Scientist: The starting design is a helical minibinder of 84 residues, and its target is a redoxin domain protein from Bacteroidales.

Target sequence: MKEETDNRDTGFIVAVGDPAPDFQIHYQDGNTQSLKSLRGKVVLIQFAASWCKVCQDIMPLMEREFNLRYKSHPDFTLFAVCRGQTPEEVQQFAEKVKVTYPLTLDEDESIFRLYALAKAGVTRNVLIDKDGKIVYLTRLYNEQEFAQLNKTIDSLLQP

Starting design: SVEDDLEALRMAKGNPPGSLSFVEYLAYIGNDERVKEVIRRAIENGEAELFIEVVEAGFEYEEDEEAIERVRRLAERFGLKLKN

Backbone model:
């Protein structure tokens, strides 16, 4: 029997309450920074790939409901981690989907594997609070989960 | 667009995470008319065997039998024979 209310059955290897595994964020321009350097900010990570049709379908929603919605908040950041893709594939993907948040590199999938099983599905979001703690996880698209994402981000951004 | 869906199918070849993602799209996310058009176009383009290959590869990682059965029924409506 599968339990769909617990992250253990979704292919995540992290859980709400865990410190977010650190990694180097690889921007398309060649710049890097650690996830840890973003302490003090609420961080939303989207795991995606150009071969992921579900990711493509939710990216307009990610742009509207998160990126643009919180654009004026200096303590919020959103980026995608593009699992298993070359810089050229990610560039083509960025041109196709036309979101304005960064699509970052994870060519060898090493970043994805910090958060999920190697054979798990790609479509996931991870919400990290200002102290670097994972506070919410989503799998695929679910309207209730995305509404909860907004509520949680709103709460975390309050003084 | 349907062409974006067909490109996702092509990118899933030999790509187990991509094959799973395509099955997830067919089973849970895509609307019926869009998914039917994708299958129809894949057949018209001579990509029926690619579609079968990708879906069967995705089934190796999908554990939800209802999702598998839903995708199987969709494909069979178009005359495609899936092994699982």

How does it sit?

Colleague: Every structure here is computed, and every rise, fall or tie is an estimate rather than a measurement. The binder's Met11 in helix 1, with Pro17 and Ser21 in helix 2, gathers around the target's Trp51, a loop residue. Binder Tyr25 lies against target Lys53 and Val54, and Tyr61 in helix 4 against target Lys119. Salt bridges join binder Asp4, Asp5 and Glu24 to target Lys96, Lys53 and Arg139, respectively.

Scientist: What happens with the binder's Glu24 to Tyr, together with Tyr61 to Phe?

Colleague: Predicted affinity decreases. Tyr24 still meets target Leu140 but cannot form the salt bridge to Arg139, while Phe61 keeps Lys119 and adds Ala120. Other contacts shift too, and binder Asp4 loses its bridge to Lys96. The missing charge pairs are a plausible cause, though the two substitutions cannot be separated. The starting design remains the parent, the base for further changes.

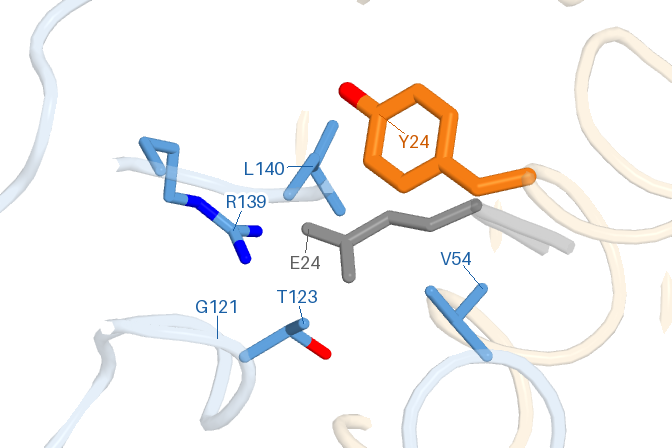
Glu24 to Tyr near target Arg139 and Leu140, with the old side chain gray, the new one orange and target residues blue. Dashes in these pictures mark polar contacts in a single prediction; the text counts only contacts that most of the models share.

Scientist: And Tyr25 to Phe with Glu63 to Ser?

Colleague: That mutant ranks far lower, with no reliable placement on the target. In the parent, Tyr25 rests against target Lys53 and Val54, whereas Glu63, in a loop, has no steady partner. That casts suspicion on the lost tyrosine hydroxyl, without establishing it as the cause.

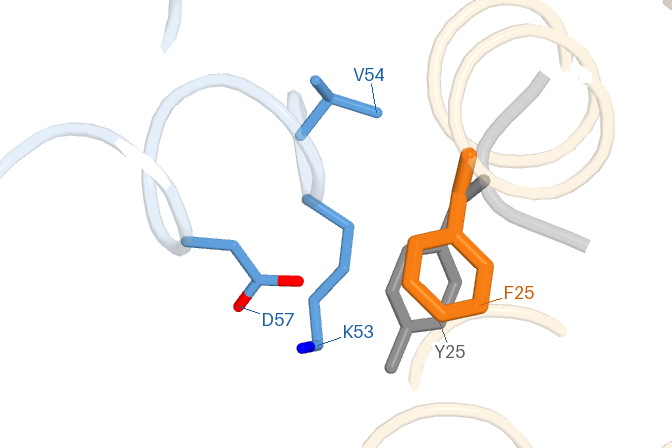
Tyr25 to Phe, with target Lys53, Val54 and Asp57.

Scientist: What about Gly18 to Ala, in helix 2?

Colleague: It is predicted to strengthen binding. Glycine only grazes the target's Trp51, while alanine's methyl group sits against it. The methyl probably fills a small gap, and alanine also favors a helix more than glycine does. Although binder Ile29 loses touch with target Val54, this mutant becomes the parent.

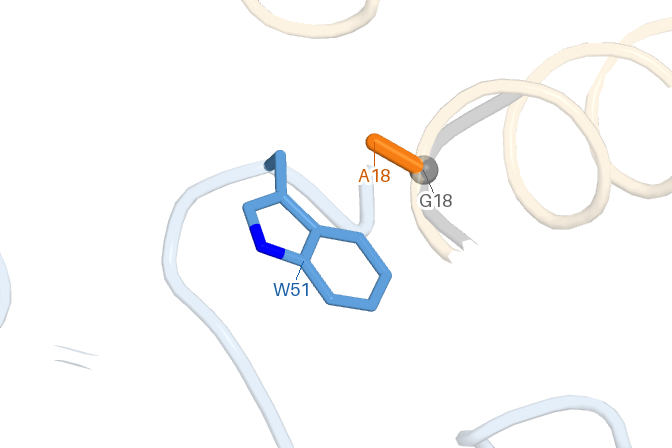
Gly18 to Ala beside target Trp51.

Scientist: How does Ser21 to Gln fare on that parent?

Colleague: Predicted affinity decreases sharply. Serine lies against target Trp51, but with glutamine the complex has no dependable arrangement. The longer side chain may not fit where helix 2 comes close to the target.

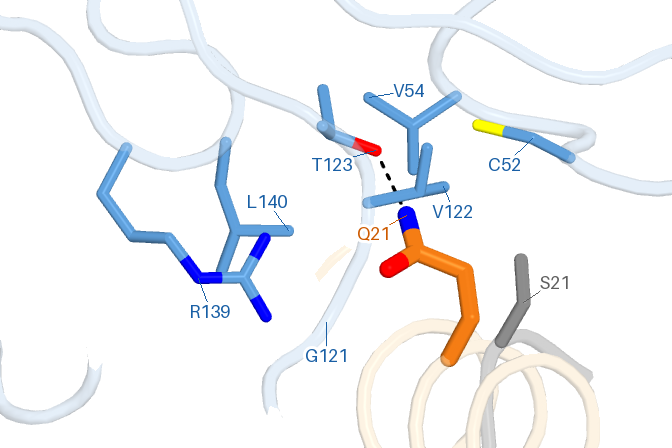
Ser21 to Gln, with target Cys52, Val122, Thr123 and Arg139.

Scientist: And Glu63 to Asp?

Colleague: The rank is essentially unchanged, so the parent stays. Glutamate brushes target Thr10, and aspartate brushes Asp9 instead. Shortening a peripheral side chain while keeping its charge seems to matter little.

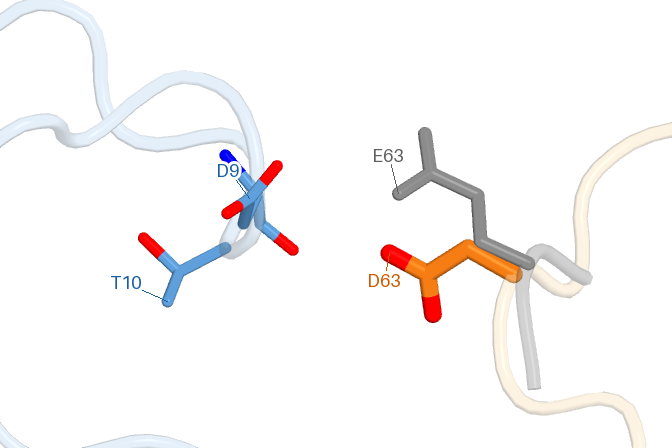
Glu63 to Asp near target Asp9 and Thr10.

Scientist: What does Pro17 to Leu do, combined with Glu24 to Leu?

Colleague: The mutant is expected to be a much weaker binder. Leu17 keeps proline's partners, target Trp51 and Arg83, but Leu24 gives up the salt bridge to Arg139 and hardly reaches Leu140. Binder Glu63 pairs with Arg139 instead, without rescuing the result. Removing the acid at 24 is again a suspect, though Leu17 may share the blame.

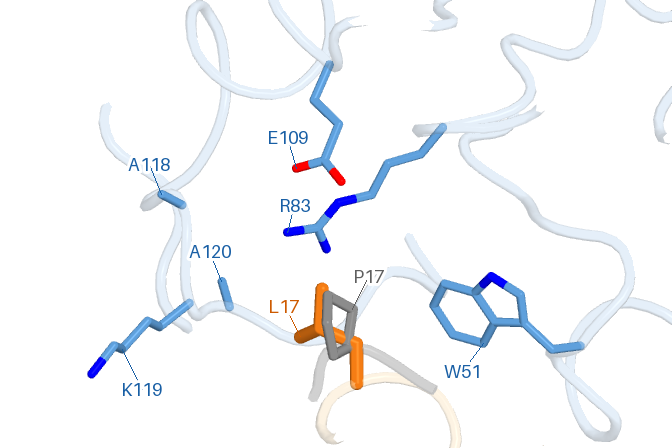
Pro17 to Leu, with target Trp51, Arg83 and Lys119.

Scientist: Take Leu20 to Gln with Tyr61 to Trp.

Colleague: Predicted affinity holds about level, and neither substitution is kept. Leu20, in helix 2, rests on target Gly121, whereas glutamine hydrogen-bonds to the backbone of Lys119. Trp61 lies along Lys119 as tyrosine does. Elsewhere, binder Ile29 regains Val54 and Pro17 loses Arg83, so gains and losses may cancel.

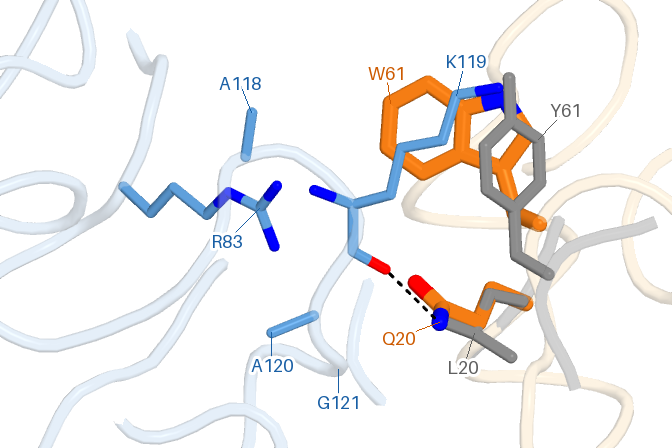
Leu20 to Gln and Tyr61 to Trp, with target Lys119, Ala120 and Gly121.

Scientist: What about Pro17 to Val by itself?

Colleague: It ties with the parent, which stays in place. Valine touches the same target residues, Trp51 and Arg83. Proline's ring appears dispensable when another compact, nonpolar side chain stands in.

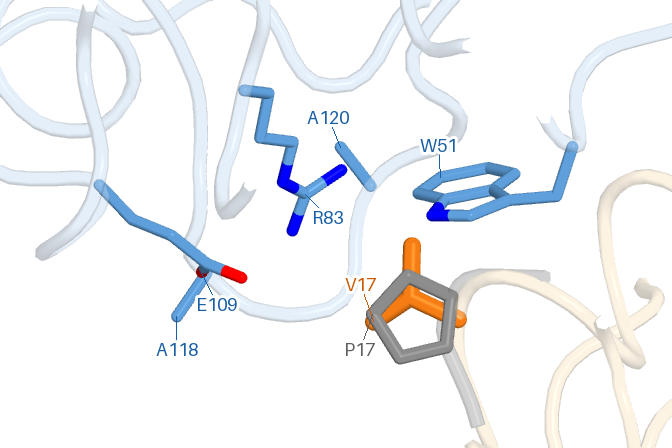
Pro17 to Val beside target Trp51 and Arg83.

Scientist: And Ala18 to Phe with Leu20 to Glu?

Colleague: That pair is far inferior by the score, and no trustworthy bound structure emerges. In the parent, Ala18 meets target Trp51 and Leu20 meets Gly121. A phenyl ring could crowd the tryptophan, or a charge could be unwelcome where leucine sits; this mutant cannot tell us which.

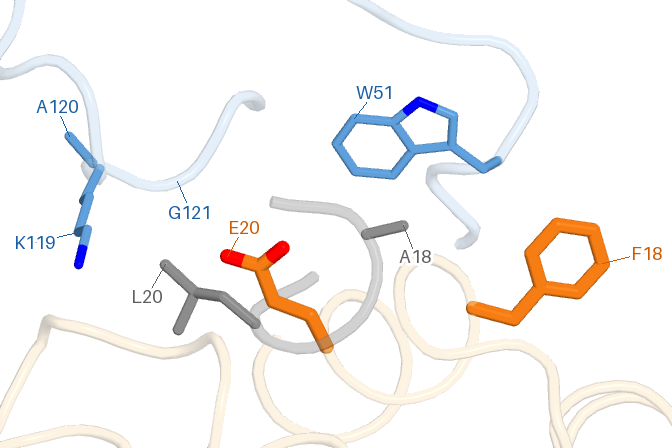
Leu20 to Glu and Ala18 to Phe, with target Trp51, Lys119 and Gly121.

Scientist: How does Ser21 to Glu compare with the parent?

Colleague: It is predicted to weaken binding greatly. Yet glutamate keeps serine's contact with target Trp51, reaches Gly121 and Val122, hydrogen-bonds to Thr123 and the Val122 backbone, and forms a salt bridge with Arg139. Binder Met11 loses Ser50, but the contacts alone do not explain such a drop. Given the glutamine result, I infer that a long side chain is costly here, and burying a charge may add to the cost.

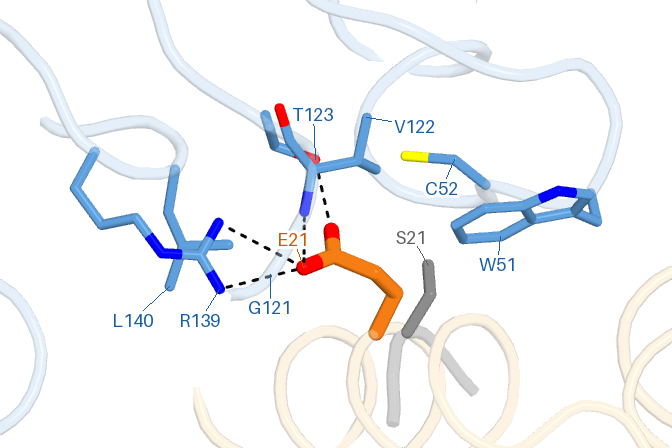
Ser21 to Glu, with target Trp51, Val122, Thr123 and Arg139.

Scientist: What happens with Ala8 to Val and Ala18 to Leu?

Colleague: The mutant ranks much lower, and its position on the target is uncertain. The parent's Ala8, in helix 1, just skims target Trp51 and Lys53, while Ala18 sits against Trp51. Both substitutions add bulk near that tryptophan, so either might obstruct the fit.

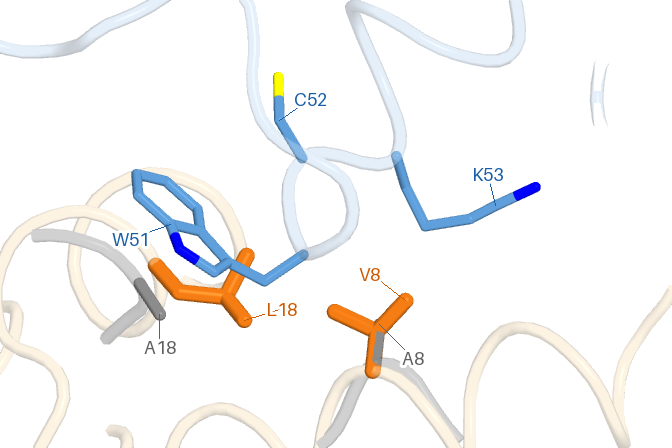
Ala8 to Val and Ala18 to Leu, laid onto the parent's pose, with target Trp51, Cys52 and Lys53.

Scientist: And Ala18 to Ile alone?

Colleague: Predicted affinity decreases steeply. Isoleucine still touches target Trp51, but binder Pro17 loses that residue and Met11 loses Ser50. The branched side chain seems to push its neighbors away. With the phenylalanine and leucine mutants, this suggests room for a methyl group and little more.

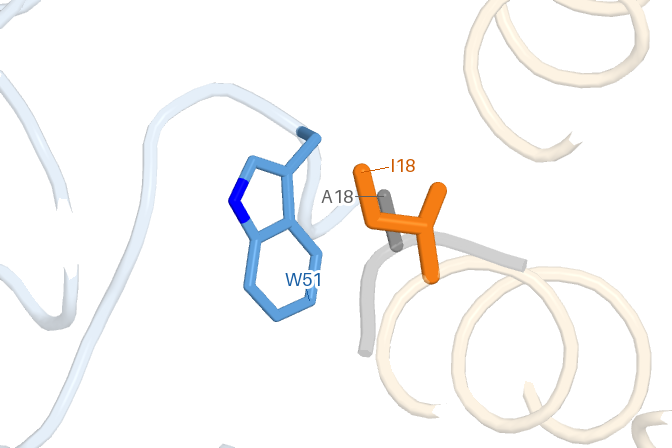
Ala18 to Ile beside target Trp51.

Scientist: What about Pro17 to Asn with Tyr61 to Arg?

Colleague: This mutant is superior by the score and becomes the parent. Asn17 retains the contacts with target Trp51 and Arg83 and adds a hydrogen bond to Arg83, which proline's side chain cannot make. Arg61 lies against Lys119 as tyrosine does, despite the like charges. The hydrogen bond is an appealing explanation, but neither substitution can claim the gain alone.

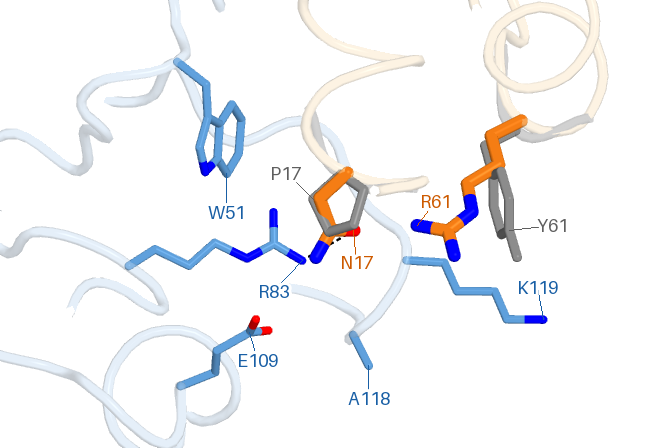
Pro17 to Asn and Tyr61 to Arg, with target Trp51, Arg83 and Lys119.

Scientist: From there, what does Asn17 to Tyr do?

Colleague: A much weaker binder is expected. Tyrosine keeps target Trp51 and Arg83, extends to Lys119 and hydrogen-bonds to the backbone of Ala118, but the hydrogen bond to Arg83 disappears. Proline and valine lack that bond too, so the ring's bulk may be part of the penalty.

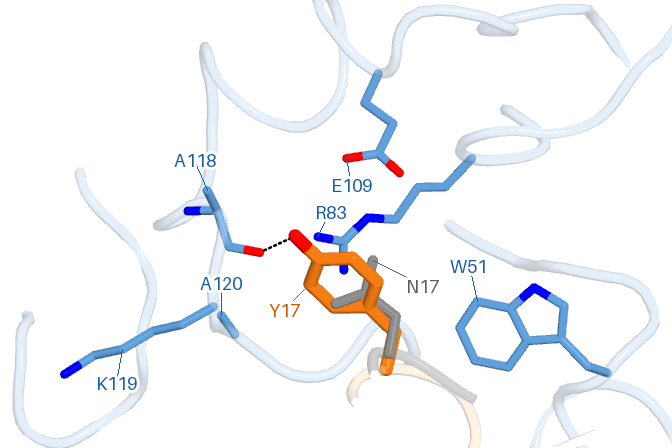
Asn17 to Tyr, with target Trp51, Arg83, Ala118 and Lys119.

Scientist: And Asp4 to Lys?

Colleague: Predicted affinity scarcely moves, and the parent is retained. By now Asp4 makes only glancing contact with target Lys53 and Lys96. Lysine grazes Lys53, while binder Glu7 picks up a salt bridge with Lys96. That may offset the charge reversal, or this edge may simply contribute little.

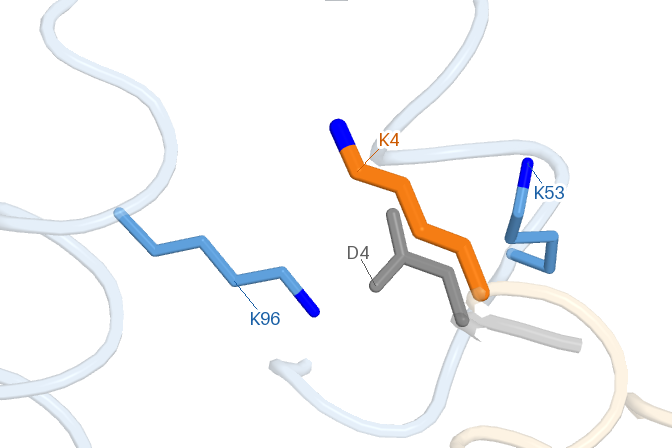
Asp4 to Lys near target Lys53 and Lys96.

Scientist: Which design comes out best overall?

Colleague: The one carrying Gly18 to Ala, Pro17 to Asn and Tyr61 to Arg. It ranks far higher than the start, and its interface is predicted with confidence.

Final design: SVEDDLEALRMAKGNPNASLSFVEYLAYIGNDERVKEVIRRAIENGEAELFIEVVEAGFEREEDEEAIERVRRLAERFGLKLKN

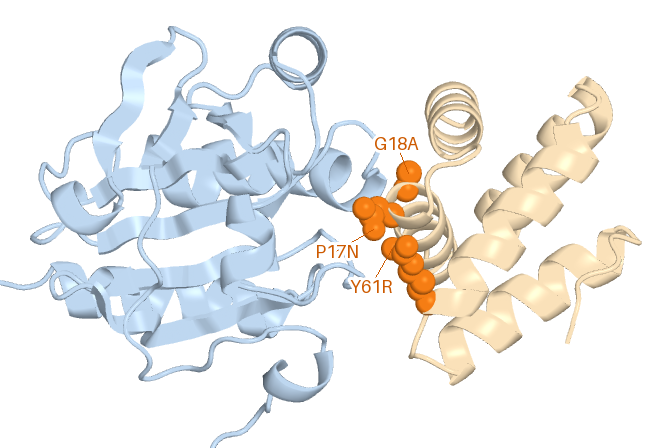
The whole final complex, with the target pale blue, the binder pale orange and the side chains that differ from the start as orange spheres.

Scientist: So what does this target want from a binder?

Colleague: The predictions favor a close fit around its Trp51, supplied by binder Met11, Asn17, Ala18 and Ser21. Position 18 does best with alanine, and 21 with its small serine. Position 17 suits a compact side chain, with asparagine able to hydrogen-bond to target Arg83.

Around that center, the best design pairs binder Asp5 with target Lys53 and Glu24 with Arg139. Its Tyr25 covers target Lys53 and Val54, and Tyr28 covers Val54 and Tyr141. Keeping the acid at 24 and the tyrosine at 25 looks prudent, though the evidence comes only from double mutants. Binder position 61 reaches Lys119 with either an aromatic ring or arginine, while 4 and 63 tolerate the single substitutions tried.

The predictions argue against bulk at 18, long side chains at 21 and tyrosine at 17, even where the larger residue makes extra contacts.